# Substitutions in an antibody Fv against a PqqD family chaperone

The target was a PqqD family chaperone of lasso peptide biosynthesis from Bacillaceae. Its site combined an exposed strand with helices bearing hydrophobic and acidic side chains.

Target sequence: MHSVHNLSVESMINRNLGFFASDMGGEKVLLSIDSGKYYNLGEIGGQIWDLIESKCSVNNLIETLTTEFAIEQDQCEVQVLEFLESLYKEGLIEIHEI

Starting Fv: VH: QVQLVQSGAEVKKPGSSVKVSCKASGGTFSNNNLSWVRQAPGQGLEWMGWISPTYGATNYAQKFQGRVIITADESSNTAYMELNSLKSEDTAVYYCAKLYNPFYFVISDNPNDVDDIWGQGTMVTVSS VL: DIVLTQTPLSLPVSLGDQASISCRSSQSLLYGNVSTNLHWYLQKPGQSPKLLIYKVSNRFSGVPDRFSGSGSGTDFTLKISRVEAEDLGVYFCSQDTLNPPVTFGAGTKLELK

Modelled complex:
């Protein structure tokens, strides 16, 4: 059963399996075992990937990023939600709404 | 790779509005913010704003706040920039662009690929 | 808004010369302890801007190795070791920190003497 998810700052997220990660020039690159394609996450995307190694709330992720990068809360929230939605659409993460 | 194709040139009178379209092909807008950047003849580049296509969130440069409206239709992979109350100094080439974004990931056959993609530009002439 | 000041605004050269273009930021372009989002574009007449260098020193795909970028903090430089005819045009630096707006330098026109 596929349900429509509502990604919010209170959602919990975790990685899916099937990807190898490598740091390349300060940026994170994932290789899909199944497709052989690369996911070039960049530096901040790589930090997000590392922070979700274990199940993590979106709100905690945003709090960590705003502390580490001089980014305003509302800009970080929009960018993180967009990034996570993209990861979900590509099957890299699961989203849990509790 | 995503390509951005813009609508054609327009000639407008002062006080009117213009709406420029930007259609993505070979991908979707949902992976990266879409910016609008203009360039007056013989002048530099001026960022106008961006939209997050999935969430519809916008941010506008202060200079254009209140005159610019950026929208996106994810189902048609098309974004729009509307500039109101046109003046002669609004004569410019208007570009849509997916600029390098540290919150954006690229899917490719090569490691370390990044995207920076510009439409062909749309000339808008405001003539009094 | 972060102001990027380019010098010179016009740079006349002969083919084969080394060229150097400066970009100075009104404030530090660091966000966290990661790479600075300072980029360089070339715009040839009648064309859209094309990315040359991203994050200070990384050459974009297909960009020849005669182009190099350097700098840190507020001072950044683009160098062309031997100018070729296809290098003529206007060079812009840009920054895109995590907080809008994105801003550009005024441009440096690289042109024949």
């Amino acid at each position: 059963m596929h349900s429509v998810h509502n990604l919010s700052v209170e959602s919990m997220i975790n990685r899916n399996l099937g990807f190898f990660a490598s740091d390349m020039g300060g940026e994170k690159v994932l290789l899909s075992i199944d497709s052989g394609k690369y996911y070039n996450l960049g530096e901040i995307g790589g930090q997000i990937w590392d922070l979700i190694e274990s199940k993590c709330s979106v709100n905690n992720l945003i709090e960590t990023l705003t502390t580490e990068f001089a980014i305003e809360q509302d800009q970080c929230e929009v960018q993180v939600l967009e990034f996570l939605e993209s990861l979900y659409k590509e099957g890299l993460i699961e989203i849990h709404e509790i | 790779q995503v390509q951005l194709v813009q609508s054609g040139a327009e000639v407008k009178k002062p006080g009117s509005s213009v709406k420029v379209s930007c259609k993505a092909s070979g991908g979707t807008f949902s992976n990266n913010n879409l910016s609008w950047v203009r360039q007056a003849p013989g002048q530099g580049l001026e960022w106008m704003g961006w939209i997050s296509p999935t969430y519809g969130a916008t941010n506008y440069a202060q200079k254009f706040q209140g005159r610019v409206i950026i929208t996106a239709d994810e189902s048609s992979n098309t974004a729009y920039m509307e500039l109101n109350s046109l003046k002669s100094e609004d004569t410019a080439v208007y570009y849509c662009a997916k600029l390098y974004n540290p919150f954006y990931f690229v899917i490719s056959d090569n490691p370390n690929d990044v995207d920076d993609i510009w439409g062909q530009g749309t000339m808008v002439t405001v003539s009094s | 808004d972060i102001v990027l000041t380019q010098t010179p605004l016009s740079l006349p050269v002969s083919l084969g010369d080394q060229a150097s273009i400066s970009c100075r930021s009104s404030q530090s372009l660091l966000y966290g302890n990661v790479s600075t989002n300072l980029h360089w574009y070339l715009q040839k007449p009648g064309q859209s801007p094309k990315l040359l260098i991203y994050k200070v020193s990384n050459r974009f795909s297909g960009v020849p190795d005669r182009f190099s970028g350097s700098g840190s903090g507020t001072d950044f430089t683009l160098k062309i070791s031997r100018v070729e005819a296809e290098d003529l045009g206007v060079y812009f630096c840009s920054q895109d920190t995590l907080n809008p707006p994105v801003t550009f330098g005024a441009g440096t026109k690289l042109e024949l003497k």

All structures and binding effects were computed rather than measured, and may be mistaken. Binder residues carry H: (heavy) or L: (light), and target residues have no prefix. Numbering is sequential along each chain. Each mutant was made from, and compared with, the incumbent, the best design so far.

## H:F105R

H:F105, in CDR-H3, lay among Y39, L41, F83, S86, L87 and E90. With arginine there, the binder's predicted hold loosened. The new side chain turned toward N40 and G42 and formed a salt bridge with E27, which apparently did not repay vacating a largely hydrophobic pocket.

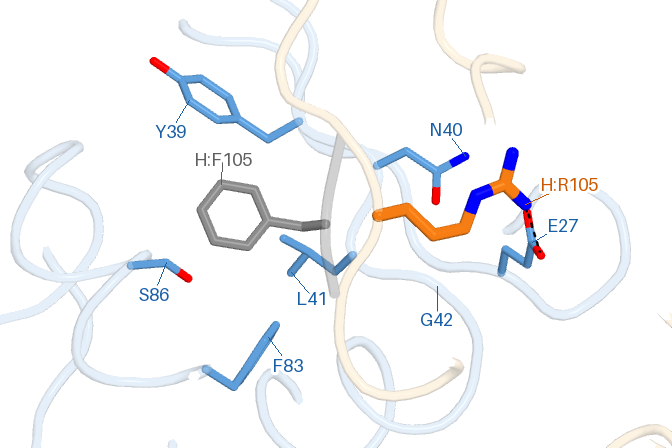
H:F105R with E27, Y39, L41 and F83, showing the old side chain in gray, the new in orange and target residues in blue. In every panel, a dashed line is a polar contact in that particular model; only those that persist from model to model count as bonds in the text.

## H:S52D

H:S52, in CDR-H2, hydrogen-bonded to E82. Here aspartate sharply lowered predicted binding. The mutant could not be placed reliably on the target, but repulsion between neighboring carboxylates was a plausible cause.

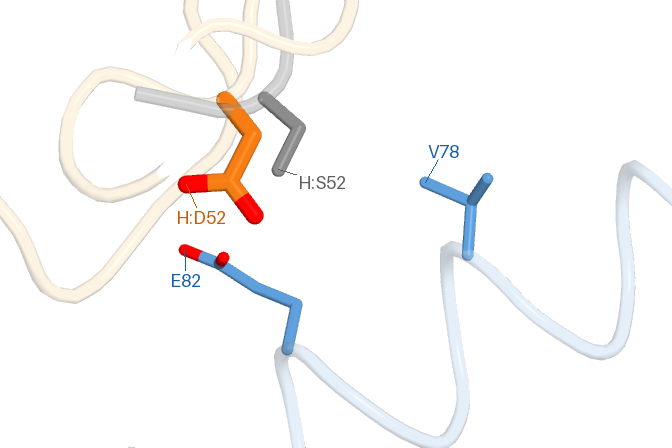
H:S52D laid onto the incumbent's pose, beside V78 and E82.

## H:Y55A

H:Y55, in CDR-H2, rested against L81 and E82 and hydrogen-bonded to E85. The takeaway for alanine was that modelled binding deteriorated. The position made only a backbone hydrogen bond to E82, suggesting that covering this helix required a longer side chain.

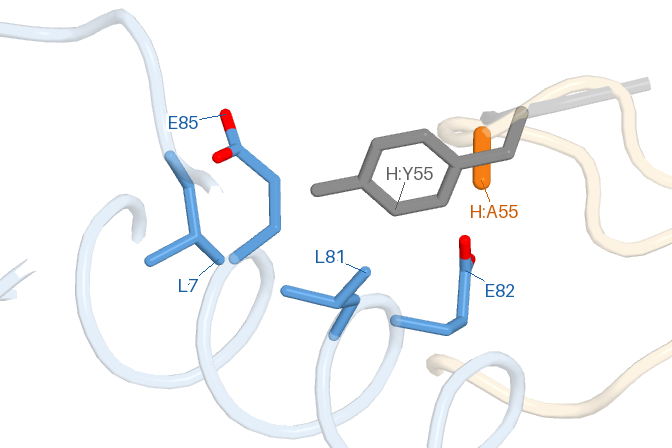
H:Y55A with L7, L81, E82 and E85.

## H:Y55R

Arginine next replaced the same tyrosine over L81, E82 and E85. This variant was about level with the incumbent in predicted binding. Arginine lay along those residues, formed a salt bridge with E85 and hydrogen-bonded to the backbone of L7, so length and a polar tip seemed able to replace the ring. The incumbent kept tyrosine.

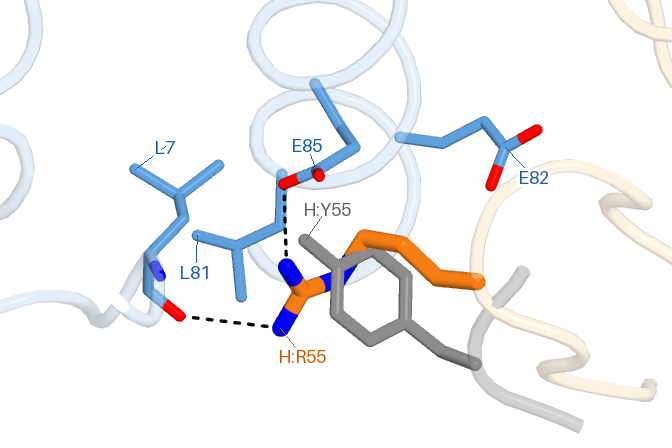
H:Y55R with L7, L81, E82 and E85.

## H:F103S

H:F103, in CDR-H3, nestled against I44, I48, I71 and Q79. With serine, the computed hold loosened greatly. No dependable pose emerged, probably because a small polar group could not fill the space among the isoleucines.

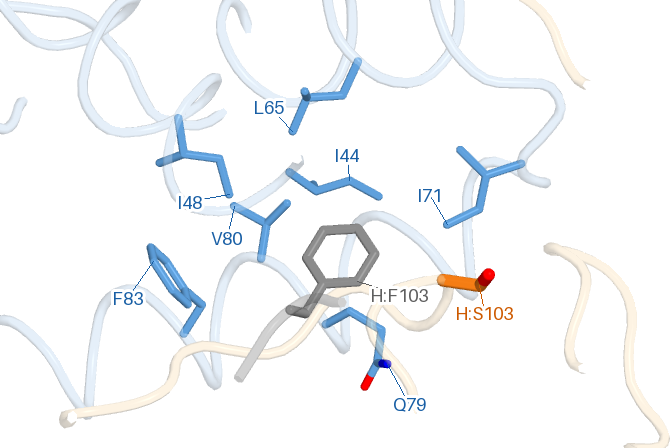
H:F103S laid onto the incumbent's pose, near I44, I48, I71 and Q79.

## H:Y104F

H:Y104, in CDR-H3, only grazed N40 and F83. Here phenylalanine lowered predicted binding. It brushed N40 and L41, and these faint contacts explained little. The cost may have been indirect, since H:V106, H:N110 and H:N112 lost hydrogen bonds to N40.

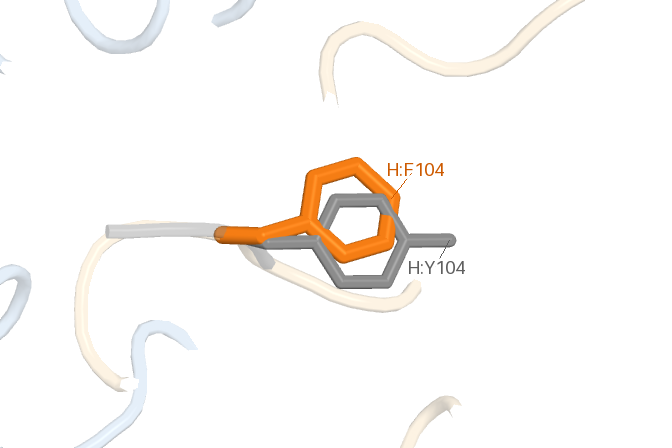
H:Y104F, with no target residue close enough to draw.

## H:P102F/H:V106I

In CDR-H3, H:P102 touched I44, and H:V106 paired backbone to backbone with N40. For this double substitution, expected binding held roughly steady. Both interactions survived, suggesting that the extra bulk was tolerated but added little. Neither substitution was carried forward.

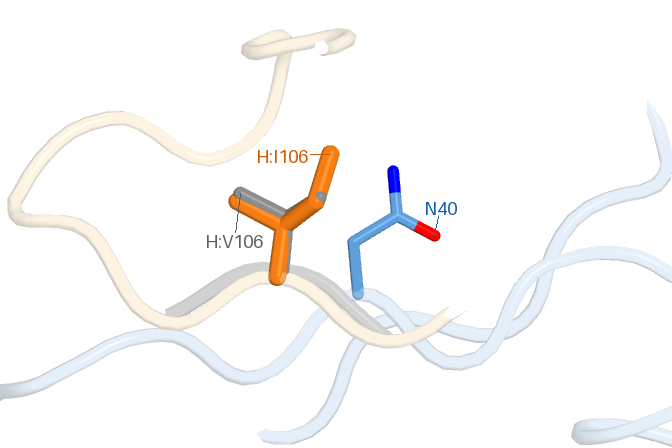
H:V106I beside N40.

## L:Y31N/L:V34L

In CDR-L1, L:Y31 had no lasting target contact, while L:V34 leaned on F69. This variant was predicted to bind more strongly than the incumbent, and replaced it. L:N31 met F69 and A70 and hydrogen-bonded to the A70 backbone, while L:L34 reached E43 and I44 as well as F69. The compact amide and the longer hydrophobic side chain could each have helped, but this mutant did not separate them.

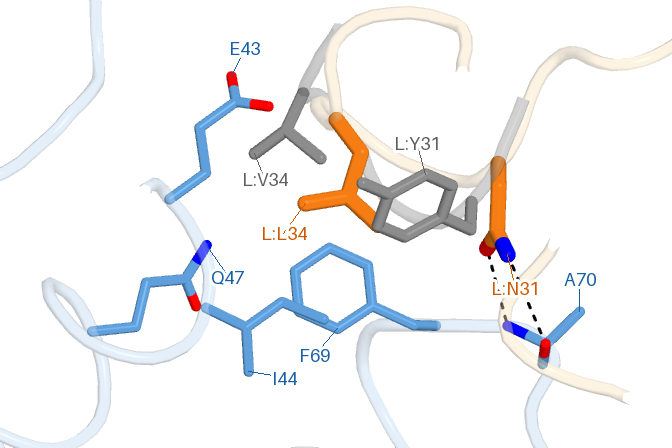
L:Y31N/L:V34L with E43, I44, F69 and A70.

## H:I107S

H:I107, in CDR-H3, sat against K37, Y39 and E90. With serine, the modelled hold tightened, and the substitution joined the incumbent. Serine kept only the Y39 contact, but neighboring H:S108 settled against Y38 and gained a hydrogen bond to its backbone. A small polar residue may have suited the charged surroundings and let the loop approach the strand.

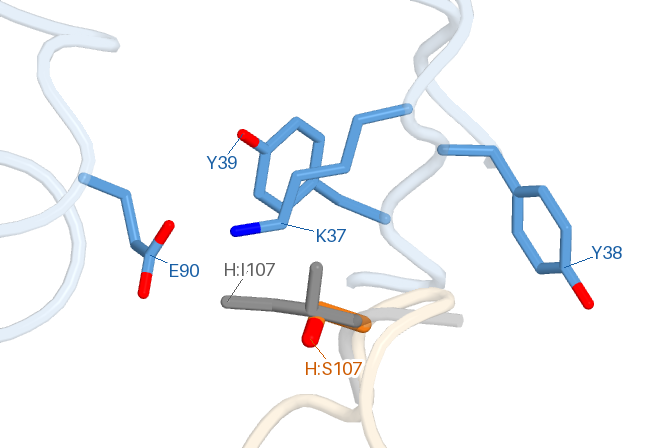
H:I107S with K37, Y38, Y39 and E90.

## L:N33L

L:N33, in CDR-L1, skimmed Q47 and F69. Here leucine lowered computed binding. It made only glancing contact with F69, and H:T54 lost its contact with E85. These changes offered no clear explanation, although leucine may have been poorly suited to so peripheral a position.

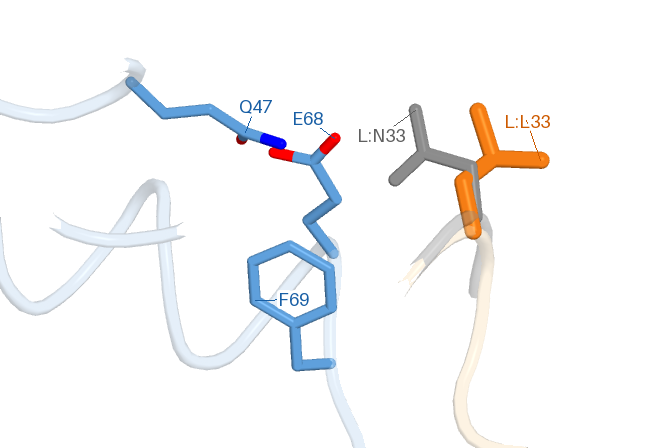
L:N33L with Q47, E68 and F69.

## H:F105Y

H:F105 still occupied the pocket lined by Y39, L41, F83, S86, L87 and E90. The takeaway for tyrosine was that predicted binding deteriorated. It hydrogen-bonded to E90 but lost F83 and L87. As with arginine, a polar interaction seemed a poor trade for hydrophobic burial.

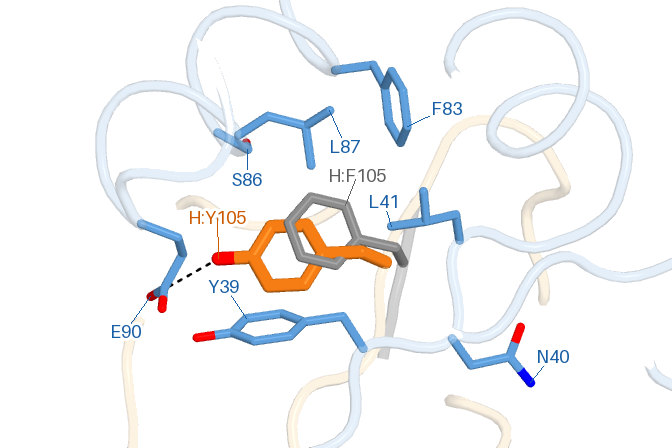
H:F105Y with Y39, L41, F83, L87 and E90.

## L:N31Y

This substitution restored the starting tyrosine where L:N31 touched A70 and hydrogen-bonded to its backbone. The variant was a far weaker predicted binder than the incumbent. Tyrosine lost A70 and merely brushed F69. Because L:L34 remained, the comparison isolated the value of asparagine, which probably came from its bond to the backbone.

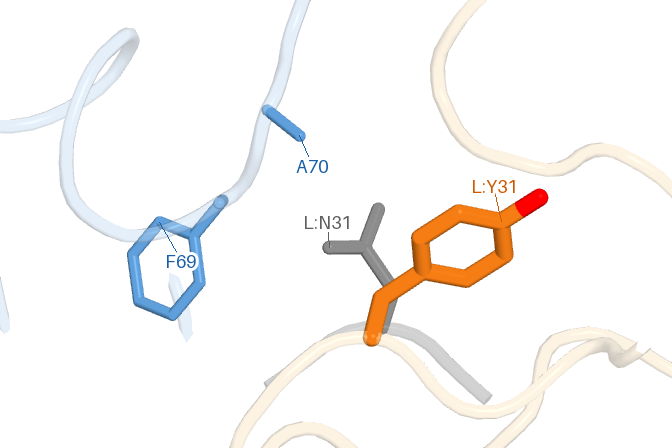
L:N31Y with F69 and A70.

## H:N33S

H:N33, in CDR-H1, hydrogen-bonded to Q79. With serine, the expected hold loosened. The new side chain scarcely reached Q79 and was probably too short to maintain the bond.

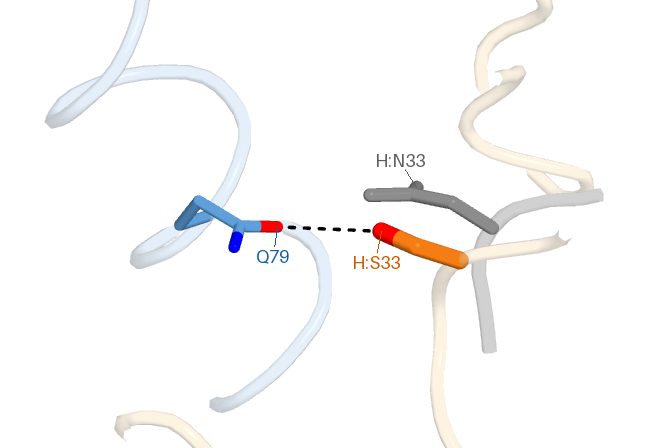
H:N33S beside Q79.

## H:V106I/L:L34G

H:V106 paired with the N40 backbone, and L:L34 covered I44 and F69. Here the substitutions together greatly lowered modelled binding. Isoleucine preserved the pairing, whereas glycine made no persistent contact, and the salt bridge from H:D109 to K37 disappeared. Removing leucine was the likelier cause, since H:V106I had been tolerated alongside H:P102F, but neither was tested alone.

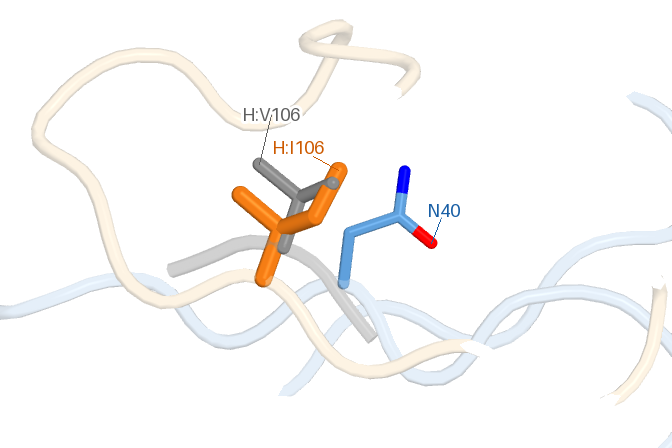
H:V106I beside N40.

## H:S108F/L:N33L

H:S108, in CDR-H3, lay against Y38 and bonded to its backbone through both main chain and hydroxyl, while L:N33 skimmed Q47 and F69. For this pair, predicted binding deteriorated severely. Phenylalanine lost those bonds and only grazed Y38, and leucine brushed F69. L:N33L alone had cost less, so the bulky ring probably added to the damage by disrupting strand pairing.

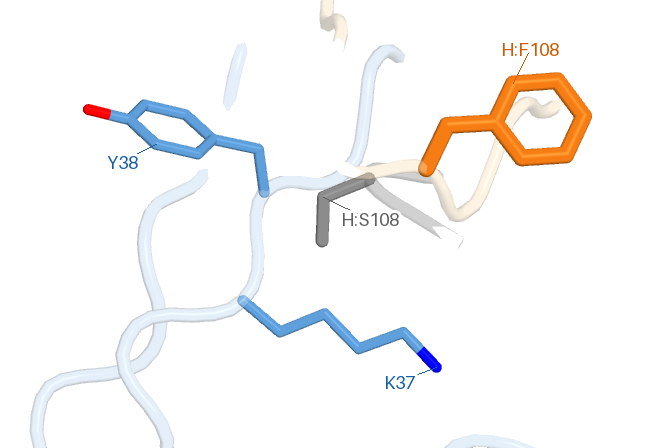
H:S108F with K37 and Y38.

## H:I107S/L:Y31N/L:V34L

The best design overall carried these three substitutions. It was predicted to bind far better than the starting Fv, with a confidently modelled interface.

Final Fv: VH: QVQLVQSGAEVKKPGSSVKVSCKASGGTFSNNNLSWVRQAPGQGLEWMGWISPTYGATNYAQKFQGRVIITADESSNTAYMELNSLKSEDTAVYYCAKLYNPFYFVSSDNPNDVDDIWGQGTMVTVSS VL: DIVLTQTPLSLPVSLGDQASISCRSSQSLLNGNLSTNLHWYLQKPGQSPKLLIYKVSNRFSGVPDRFSGSGSGTDFTLKISRVEAEDLGVYFCSQDTLNPPVTFGAGTKLELK

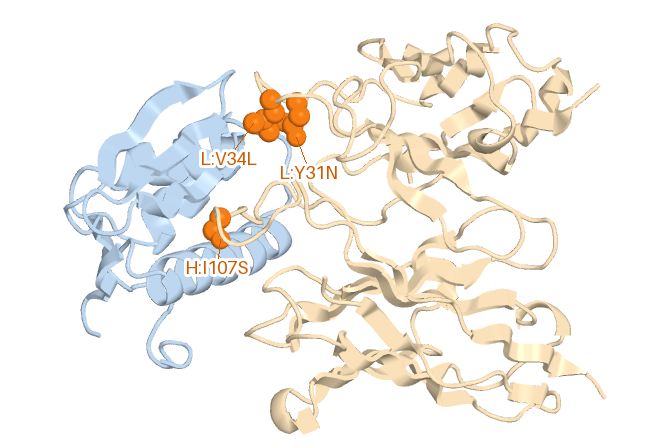
The final complex, with the target in pale blue, the binder in pale orange and side chains that differ from the start as orange spheres.

## What the predictions favored

The predictions favored hydrophobic anchors, with phenylalanine at H:103 among I44, I48 and I71, and at H:105 against L41, F83 and L87. Leucine at L:34 appeared to extend this coverage over I44 and F69, though its effect was never isolated.

Around the anchors, they favored compact hydrogen-bonding side chains: asparagine at L:31 for the A70 backbone, asparagine at H:33 for Q79, and serine at H:52 for E82. Serines at H:107 and H:108 suited the stretch of CDR-H3 that paired with Y38 and N40. H:55 called for a long side chain with a polar tip, either tyrosine or arginine. H:Y104 and L:N33 were better retained despite their sparse contacts.

The changes to avoid, by these predictions, were polar replacements for the phenylalanine anchors, an acid beside E82, shortened side chains at H:33, H:55 and probably L:34, and bulk at H:107 or H:108 against the target's strand.